# Designing an antibody Fv against the 10 kDa chaperonin

The target is the 10 kDa chaperonin: MKAVNHYVVVDKIKEAEKKVGGLLITESTDTENRYLKGKVISVGNLVEGVEVGDVVNYDKHAGHGITHKDKFYFVIRVGDIVLVD

The starting Fv, with heavy (HC) and light (LC) chains each numbered sequentially, is: VH: EVQLQESGPSLVKPSQTLSLTCSVTGDSRTNTRTSWIRKFPGNKLEYMGYIRSLDMIYYHPSLKSRISITRDTSKNQYYLQLNSVTTEDTATYYCARGALEYWGQGTSVTVSS VL: DIVLTQSPATLSVTPGDSVSLSCRASQSVGRYLHWYQQKSHESPRLLIKYSDELMSGIPSRFSGSGSGTDFTLSINSVETEDFGMYFCQQDLNNLPTFGGGTKLEIK

Predicted starting complex, target first:
Amino acid sequence: MKAVNHYVVVDKIKEAEKKVGGLLITESTDTENRYLKGKVISVGNLVEGVEVGDVVNYDKHAGHGITHKDKFYFVIRVGDIVLVD
Amino acid sequence: EVQLQESGPSLVKPSQTLSLTCSVTGDSRTNTRTSWIRKFPGNKLEYMGYIRSLDMIYYHPSLKSRISITRDTSKNQYYLQLNSVTTEDTATYYCARGALEYWGQGTSVTVSS
Amino acid sequence: DIVLTQSPATLSVTPGDSVSLSCRASQSVGRYLHWYQQKSHESPRLLIKYSDELMSGIPSRFSGSGSGTDFTLSINSVETEDFGMYFCQQDLNNLPTFGGGTKLEIK
Repeated sequence: MKAVNHYVVVDKIKEAEKKVGGLLITESTDTENRYLKGKVISVGNLVEGVEVGDVVNYDKHAGHGITHKDKFYFVIRVGDIVLVD
Repeated sequence: EVQLQESGPSLVKPSQTLSLTCSVTGDSRTNTRTSWIRKFPGNKLEYMGYIRSLDMIYYHPSLKSRISITRDTSKNQYYLQLNSVTTEDTATYYCARGALEYWGQGTSVTVSS
Repeated sequence: DIVLTQSPATLSVTPGDSVSLSCRASQSVGRYLHWYQQKSHESPRLLIKYSDELMSGIPSRFSGSGSGTDFTLSINSVETEDFGMYFCQQDLNNLPTFGGGTKLEIK
């Protein structure tokens, strides 16, 4: 699977569980966390500054999911990436 | 075909600086990271660090005070400097490209008086 | 940081045997676990990426499985060319680490 142009394929990294006051906090309950972490699987031919293997922080409202060979990924544009760890 | 080749001295005296060159052919991309890895006697592998696009670098914390990774993109060459070496730096040194898909042949470096 | 423990350290087999090599991570690495082969006097060669994705040109007798902390490399009917060192490697974050290796040797 190969991204084209300015697209980037990411595998979302599940955030570690948090406890606040004895309650379990997950991604689904953390409405203030606007950005997600993802492992970069493929980069388009016009992408600069992001490489396969990077851990990136991207806008959680960006892009769409895709399933390839029974594995789920997100396809986003490089402009939706704000940080490379 | 992507090929990497390490070059440099095979013998370095303690307290000196080890300098190695990685020459890359068959891949002129500057947006692909190049890493340095070493293999100690006894087959232990250690990831030393990388340089990538925009000259962004990462160094293994145990080496951070004495390592330097640089590049010359016009020559497609990548450089490792390791200062103040000791006998514990005796190893085979490799460069590798991308997510460690392509490796050089390795160069054996002995640190000894 | 993330420690990878490979077992056994040495595995002595006869060509034709089927074997499994273990790699265990000190914390979850998801599926970001890769397997390398290194024969005597050669550089490492990537066999399997992302736990179970066989690299192009690698014989189908090699396979990988696992996720999280427990991973296995399997070789179905070992051939004489397969003897050498096998390393697992994780790259979940910016500090890739390697396992200590398993030596596959002829009995």

All structures and binding outcomes here are computed predictions, and none has been measured in an assay.

## Contacts from CDR-H3, CDR-L1 and CDR-H1

Design 1, HC A99N/LC G30Q, has higher predicted affinity than the starting Fv and becomes the baseline, the best design so far. Neither original residue holds a steady contact. HC Asn99 now hydrogen bonds to the backbone of target Val52, and LC Gln30 to that of target Lys12 and Lys14. HC Met56 and LC Tyr32 gain packing on target Val84 and Ile41, respectively, while HC Arg33 loses its salt bridge to target Glu51. Amides suit exposed backbone, which may explain the gain, but their contributions cannot be separated here.

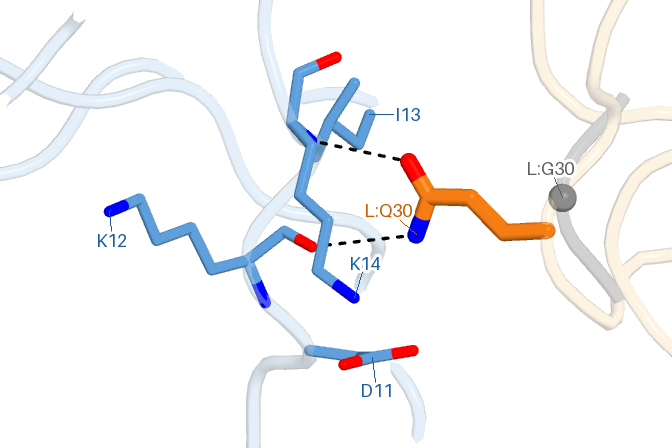
LC G30Q near target Asp11, Lys12, Ile13 and Lys14, with the old side chain gray, the new one orange and target residues blue. Dashes in these pictures mark polar contacts in a single prediction; the description keeps to bonds found in a majority of the models.

According to the structural model, design 2, HC T32R, decreases binding. HC Thr32 makes a backbone hydrogen bond to target Glu51, whereas arginine only grazes that residue. In this setting, the added positive charge apparently does not make up for the lost bond.

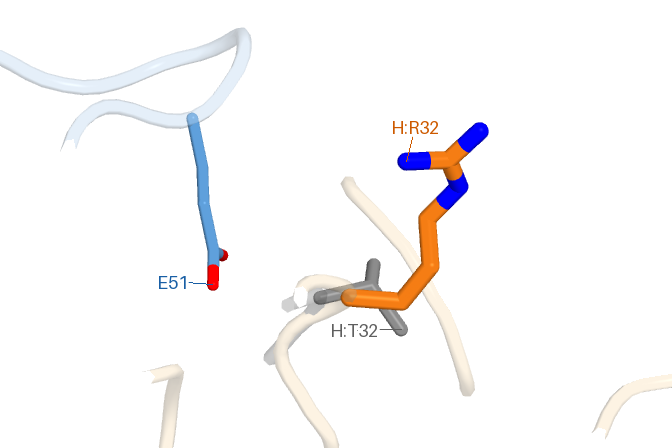
HC T32R beside target Glu51.

Design 3, HC T32H/HC R33N/LC R31V, seems to diminish predicted affinity sharply, and no reliable complex emerges. In the baseline, HC Thr32 and HC Arg33 bond through backbone to target Glu51, and HC Arg33 pairs with target Asp54. LC Arg31 pairs with target Asp11, bonds to target Tyr73 and packs on both that ring and the like-charged target Lys71. Removing both salt bridges is a plausible cause, though no single change can be blamed.

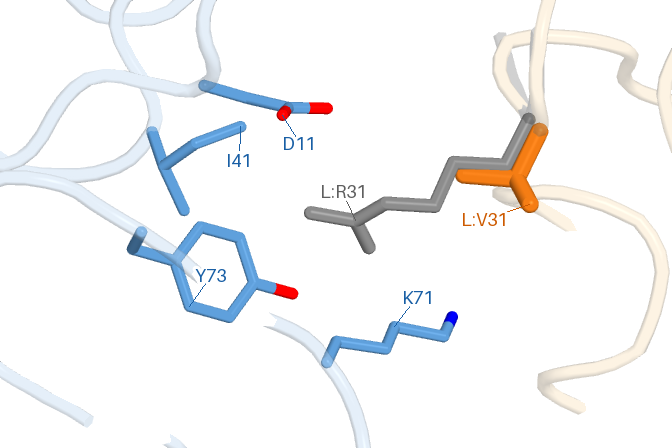
LC R31V with target Asp11, Ile41, Lys71 and Tyr73.

For design 4, LC Q30G/LC M55E, predicted affinity is lower than the baseline's. Glycine gives up the bonds from LC Gln30 to the backbone of target Lys12 and Lys14. LC position 55, in CDR-L2, has no steady contact with either side chain, so losing the glutamine is the likelier explanation.

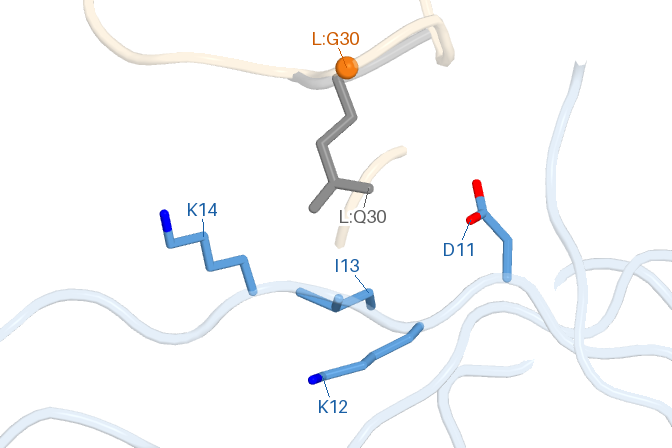
LC Q30G beside target Asp11, Lys12, Ile13 and Lys14.

## The heavy-chain arginines and the acidic patch

The model predicts that design 5, HC R52Y, greatly decreases binding, with no dependable pose. HC Arg52, in CDR-H2, forms salt bridges with target Glu51 and Asp54, packs on the former and bonds to the backbone of target Gly49. Tyrosine is bulky and uncharged. Because this change stands alone, it is good evidence that the site favors arginine, probably for its charge and reach.

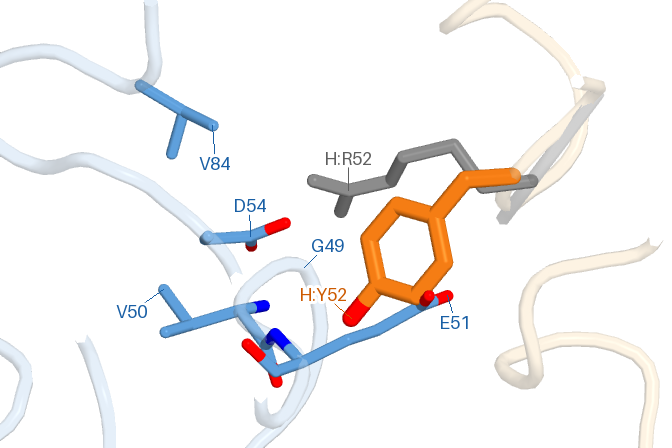
HC R52Y laid onto the earlier design's pose, with target Gly49, Val50, Glu51, Asp54 and Val84.

Design 6, HC R33Q/LC L92A, appears to weaken predicted affinity severely and cannot be placed with confidence. Glutamine cannot reproduce the salt bridge from HC Arg33 to target Asp54, and alanine shortens LC Leu92, a CDR-L3 residue that packs on target Ile13. Either loss could contribute.

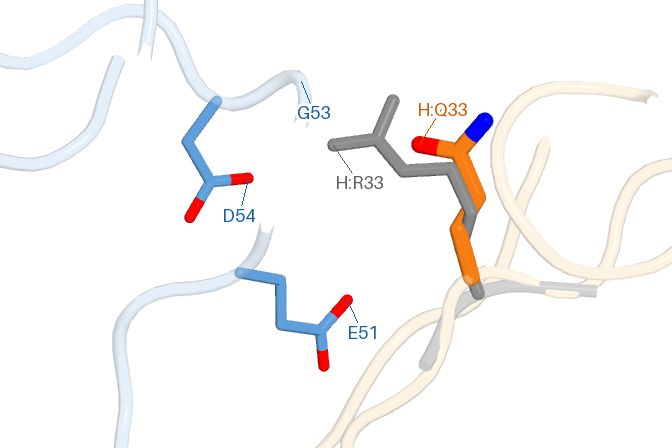
HC R33Q laid onto the earlier design's pose, with target Glu51, Gly53 and Asp54.

## The CDR-L1 aromatic and the CDR-H2 loop

Design 7, LC Y32F, has higher predicted affinity and becomes the baseline. LC Tyr32 hydrogen bonds to target Asp11 and packs on target Asp11, Lys39 and Ile41. Phenylalanine gives up the bond and trades target Ile41 for Ile13, while LC Tyr50 takes up packing on target Ile41. The ring may sit better among these nonpolar groups without a hydroxyl to accommodate. A hydrogen bond does not always repay the cost of taking its partners out of water.

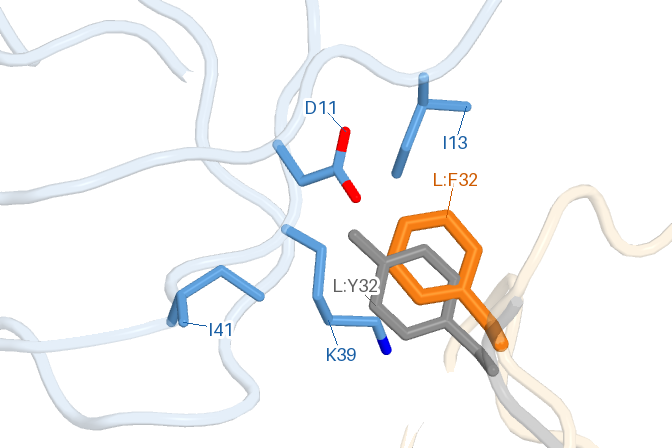
LC Y32F among target Asp11, Ile13, Lys39 and Ile41.

In the model, design 8, HC I57T, leaves binding essentially unaffected and is not carried forward. Neither side chain holds a steady contact. Elsewhere, HC Asn99 gains packing on target Val52 and HC Met56 loses it on target Val84.

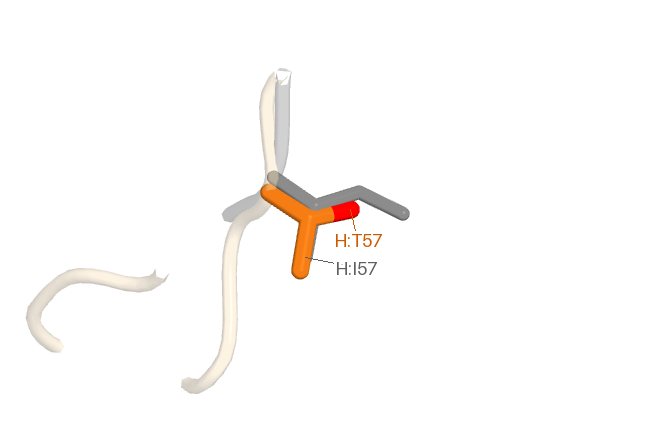
HC I57T, with no target residue close enough to be drawn.

Design 9, HC S53T, seems to leave predicted affinity intact, and the baseline stands. Threonine preserves the backbone and side-chain bonds of HC Ser53 to target Glu51 and adds packing there. LC Gln30 gains packing on target Ile13, while HC Asn31 loses it on target Glu51. The shared hydroxyl probably matters more than the extra methyl group.

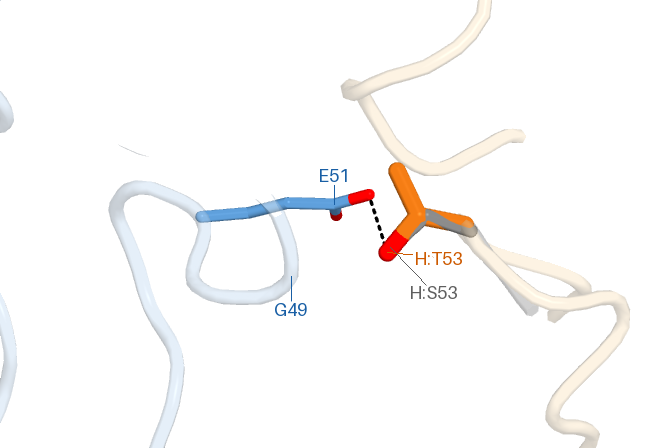
HC S53T beside target Gly49 and Glu51.

## CDR-H1 and contacts across both chains

For design 10, HC R33E/HC Y50G/LC Y50N, predicted affinity is far lower, and no credible pose is found. Glutamate puts a negative charge where HC Arg33 pairs with target Asp54. The other changes remove the rings of HC Tyr50, which only brushes target Asp85, and LC Tyr50, which packs on target Ile41. Repulsion is a likely contributor, but it is not tested alone.

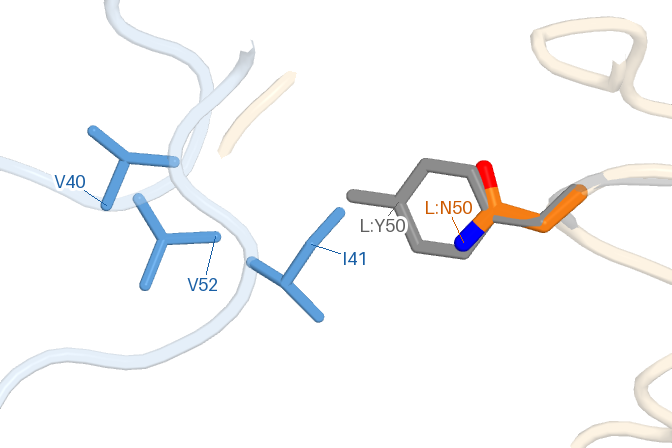
LC Y50N laid onto the earlier design's pose, with target Val40, Ile41 and Val52.

According to the model, design 11, HC T32R/LC Q30E, decreases binding. HC position 32 again loses its backbone bond to target Glu51. LC Glu30 keeps the packing and backbone bond at target Lys14 and adds packing on target Ile13, but loses the bond to target Lys12. LC Glu53 gains a bond to target Tyr73, while HC Asn31 and HC Asn99 lose their contacts with target Glu51 and Val52, respectively. Since HC T32R is unfavorable alone in design 2, the glutamate's own effect is uncertain.

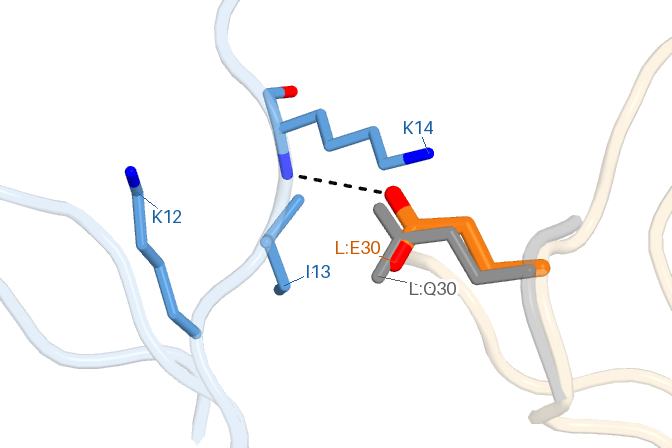
LC Q30E beside target Lys12, Ile13 and Lys14.

Design 12, HC R29P/HC T32R/HC Y50K, seems to enhance predicted affinity, and all three changes enter the baseline. HC position 29 has no steady contact before or after, HC Arg32 trades the backbone bond for a glancing approach to target Gly49 and Glu51, and HC Lys50 loses the slight contact with target Asp85.

The gains lie elsewhere. HC Arg33 bonds to the backbone of target Val52 and packs on target Gly53, and HC Tyr58 bonds to the backbone of target Asp85. Meanwhile, HC Asn99 loses its bond to target Val52, and HC Arg52 its packing on target Glu51. The changed residues' contacts do not explain the result. Proline or lysine may reshape the loops, making HC Arg32 acceptable in this context.

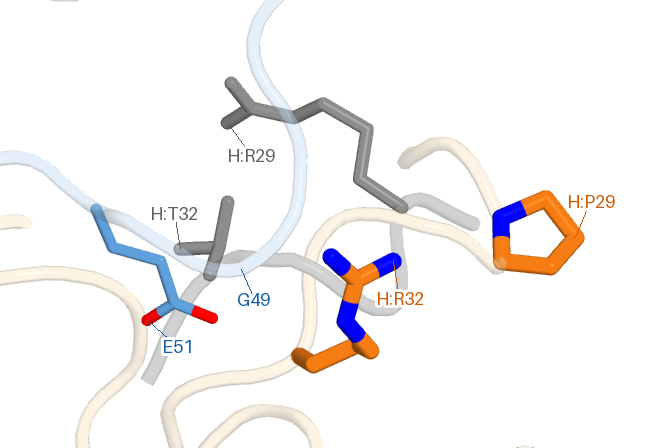
HC T32R and HC R29P, with target Gly49 and Glu51.

## CDR-L1, CDR-L3 and CDR-H2

Design 13, LC R31V/LC F32R/LC L92G, has far lower predicted affinity and no trustworthy pose. Valine cannot form the salt bridge from LC Arg31 to target Asp11. Arginine replaces the LC Phe32 ring with a positive charge near target Lys39, and glycine removes LC Leu92, which lightly touches target Ile13, Lys39 and Val55. Charge pairing and packing may both suffer.

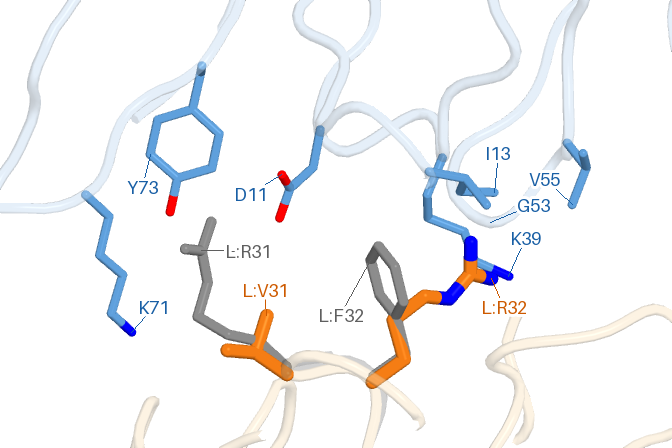
LC F32R and LC R31V laid onto the earlier design's pose, with target Asp11, Ile13, Lys39, Gly53, Val55, Lys71 and Tyr73.

The model indicates that design 14, HC Y58D/LC N94I, leaves binding about the same, so it is not retained. Both original residues bond to the backbone of target Asp85. HC Asp58 makes no steady contact, while LC Ile94 packs on target Val55 and Asp85. HC Arg52 shifts its backbone partner from target Gly49 to Asp85, HC Arg32 gains a backbone bond to target Glu51, and HC Ser53 packs on target Gly49. These gains may offset the losses.

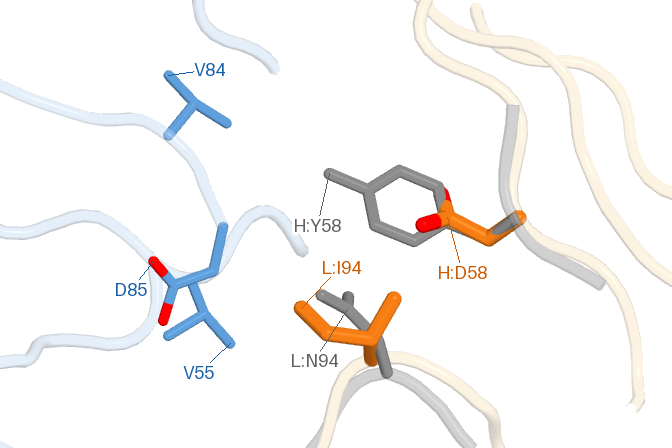
LC N94I and HC Y58D with target Val55, Val84 and Asp85.

Design 15 repeats HC S53T on the present baseline and again seems to leave predicted affinity intact. Threonine keeps the backbone bond to target Glu51 but exchanges the side-chain bond for packing, and HC Tyr58 loses its hold on target Asp85. Even the hydroxyl's bond thus appears replaceable. Serine stays.

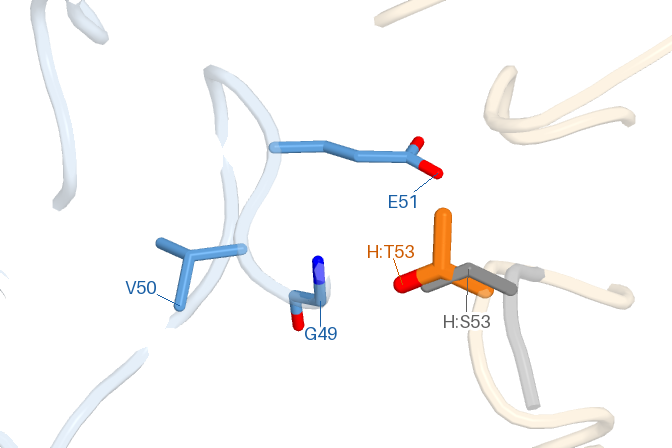
HC S53T beside target Gly49, Val50 and Glu51.

For design 16, LC F32Y/LC D91N, predicted affinity is far lower. Tyrosine restores the bond to target Asp11 but loses packing on target Ile13. LC Asn91 keeps the backbone bond to target Lys39 but lacks aspartate's salt bridge. HC Arg33 also loses packing on target Gly53, and new contacts from HC Asn99 to target Val52 and LC Arg31 to target Tyr73 do not compensate. Reversing design 7 probably accounts for part of the drop, and the lost charge pair may deepen it.

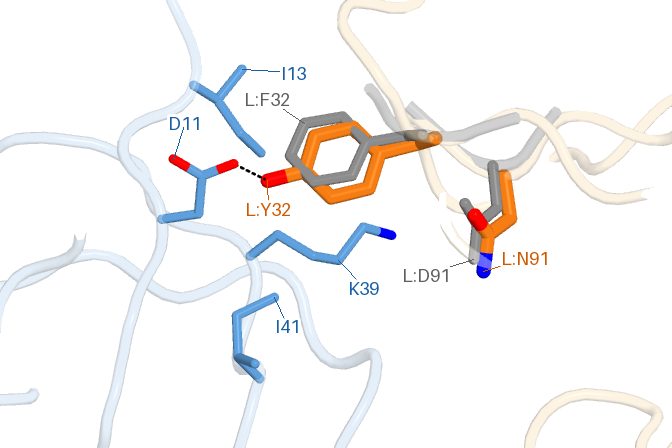
LC F32Y and LC D91N with target Asp11, Ile13, Lys39 and Ile41.

## What the target asks of a binder

The best overall is design 12, carrying HC R29P/T32R/Y50K/A99N and LC G30Q/Y32F. Its predicted binding is far better than that of the starting Fv, and its interface is modelled with moderate confidence.

Its sequence is: VH: EVQLQESGPSLVKPSQTLSLTCSVTGDSPTNRRTSWIRKFPGNKLEYMGKIRSLDMIYYHPSLKSRISITRDTSKNQYYLQLNSVTTEDTATYYCARGNLEYWGQGTSVTVSS VL: DIVLTQSPATLSVTPGDSVSLSCRASQSVQRFLHWYQQKSHESPRLLIKYSDELMSGIPSRFSGSGSGTDFTLSINSVETEDFGMYFCQQDLNNLPTFGGGTKLEIK

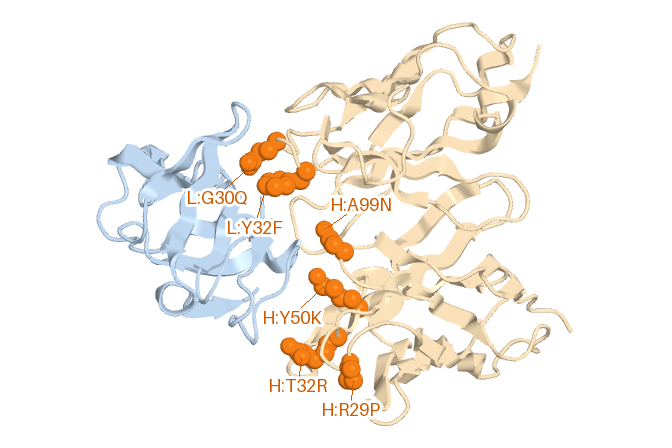
The whole final complex, with the target pale blue, the binder pale orange and the side chains that differ from the start as orange spheres.

The predictions favor complementary charge on both chains. HC Arg52 and HC Arg33 meet target Asp54, LC Arg31 meets target Asp11, and LC Asp91 and LC Asp52 meet target Lys39 and Lys71, respectively. The evidence is clearest for HC Arg52. HC Arg33, LC Arg31 and LC Asp91 are changed only in combinations, and LC Asp52 is never changed.

They also favor phenylalanine over tyrosine at LC 32, against target Ile13 and Lys39, and a glutamine at LC 30 that reaches the backbone of target Lys12 and Lys14. LC Tyr50 and HC Met56 cover target Ile41 and Val84. HC 53 accepts serine or threonine beside target Glu51, and the contacts around target Asp85 tolerate some exchange.

The predictions argue against neutralizing or reversing the paired charges, stripping away the light chain's packing side chains, or introducing HC Arg32 without its accompanying changes.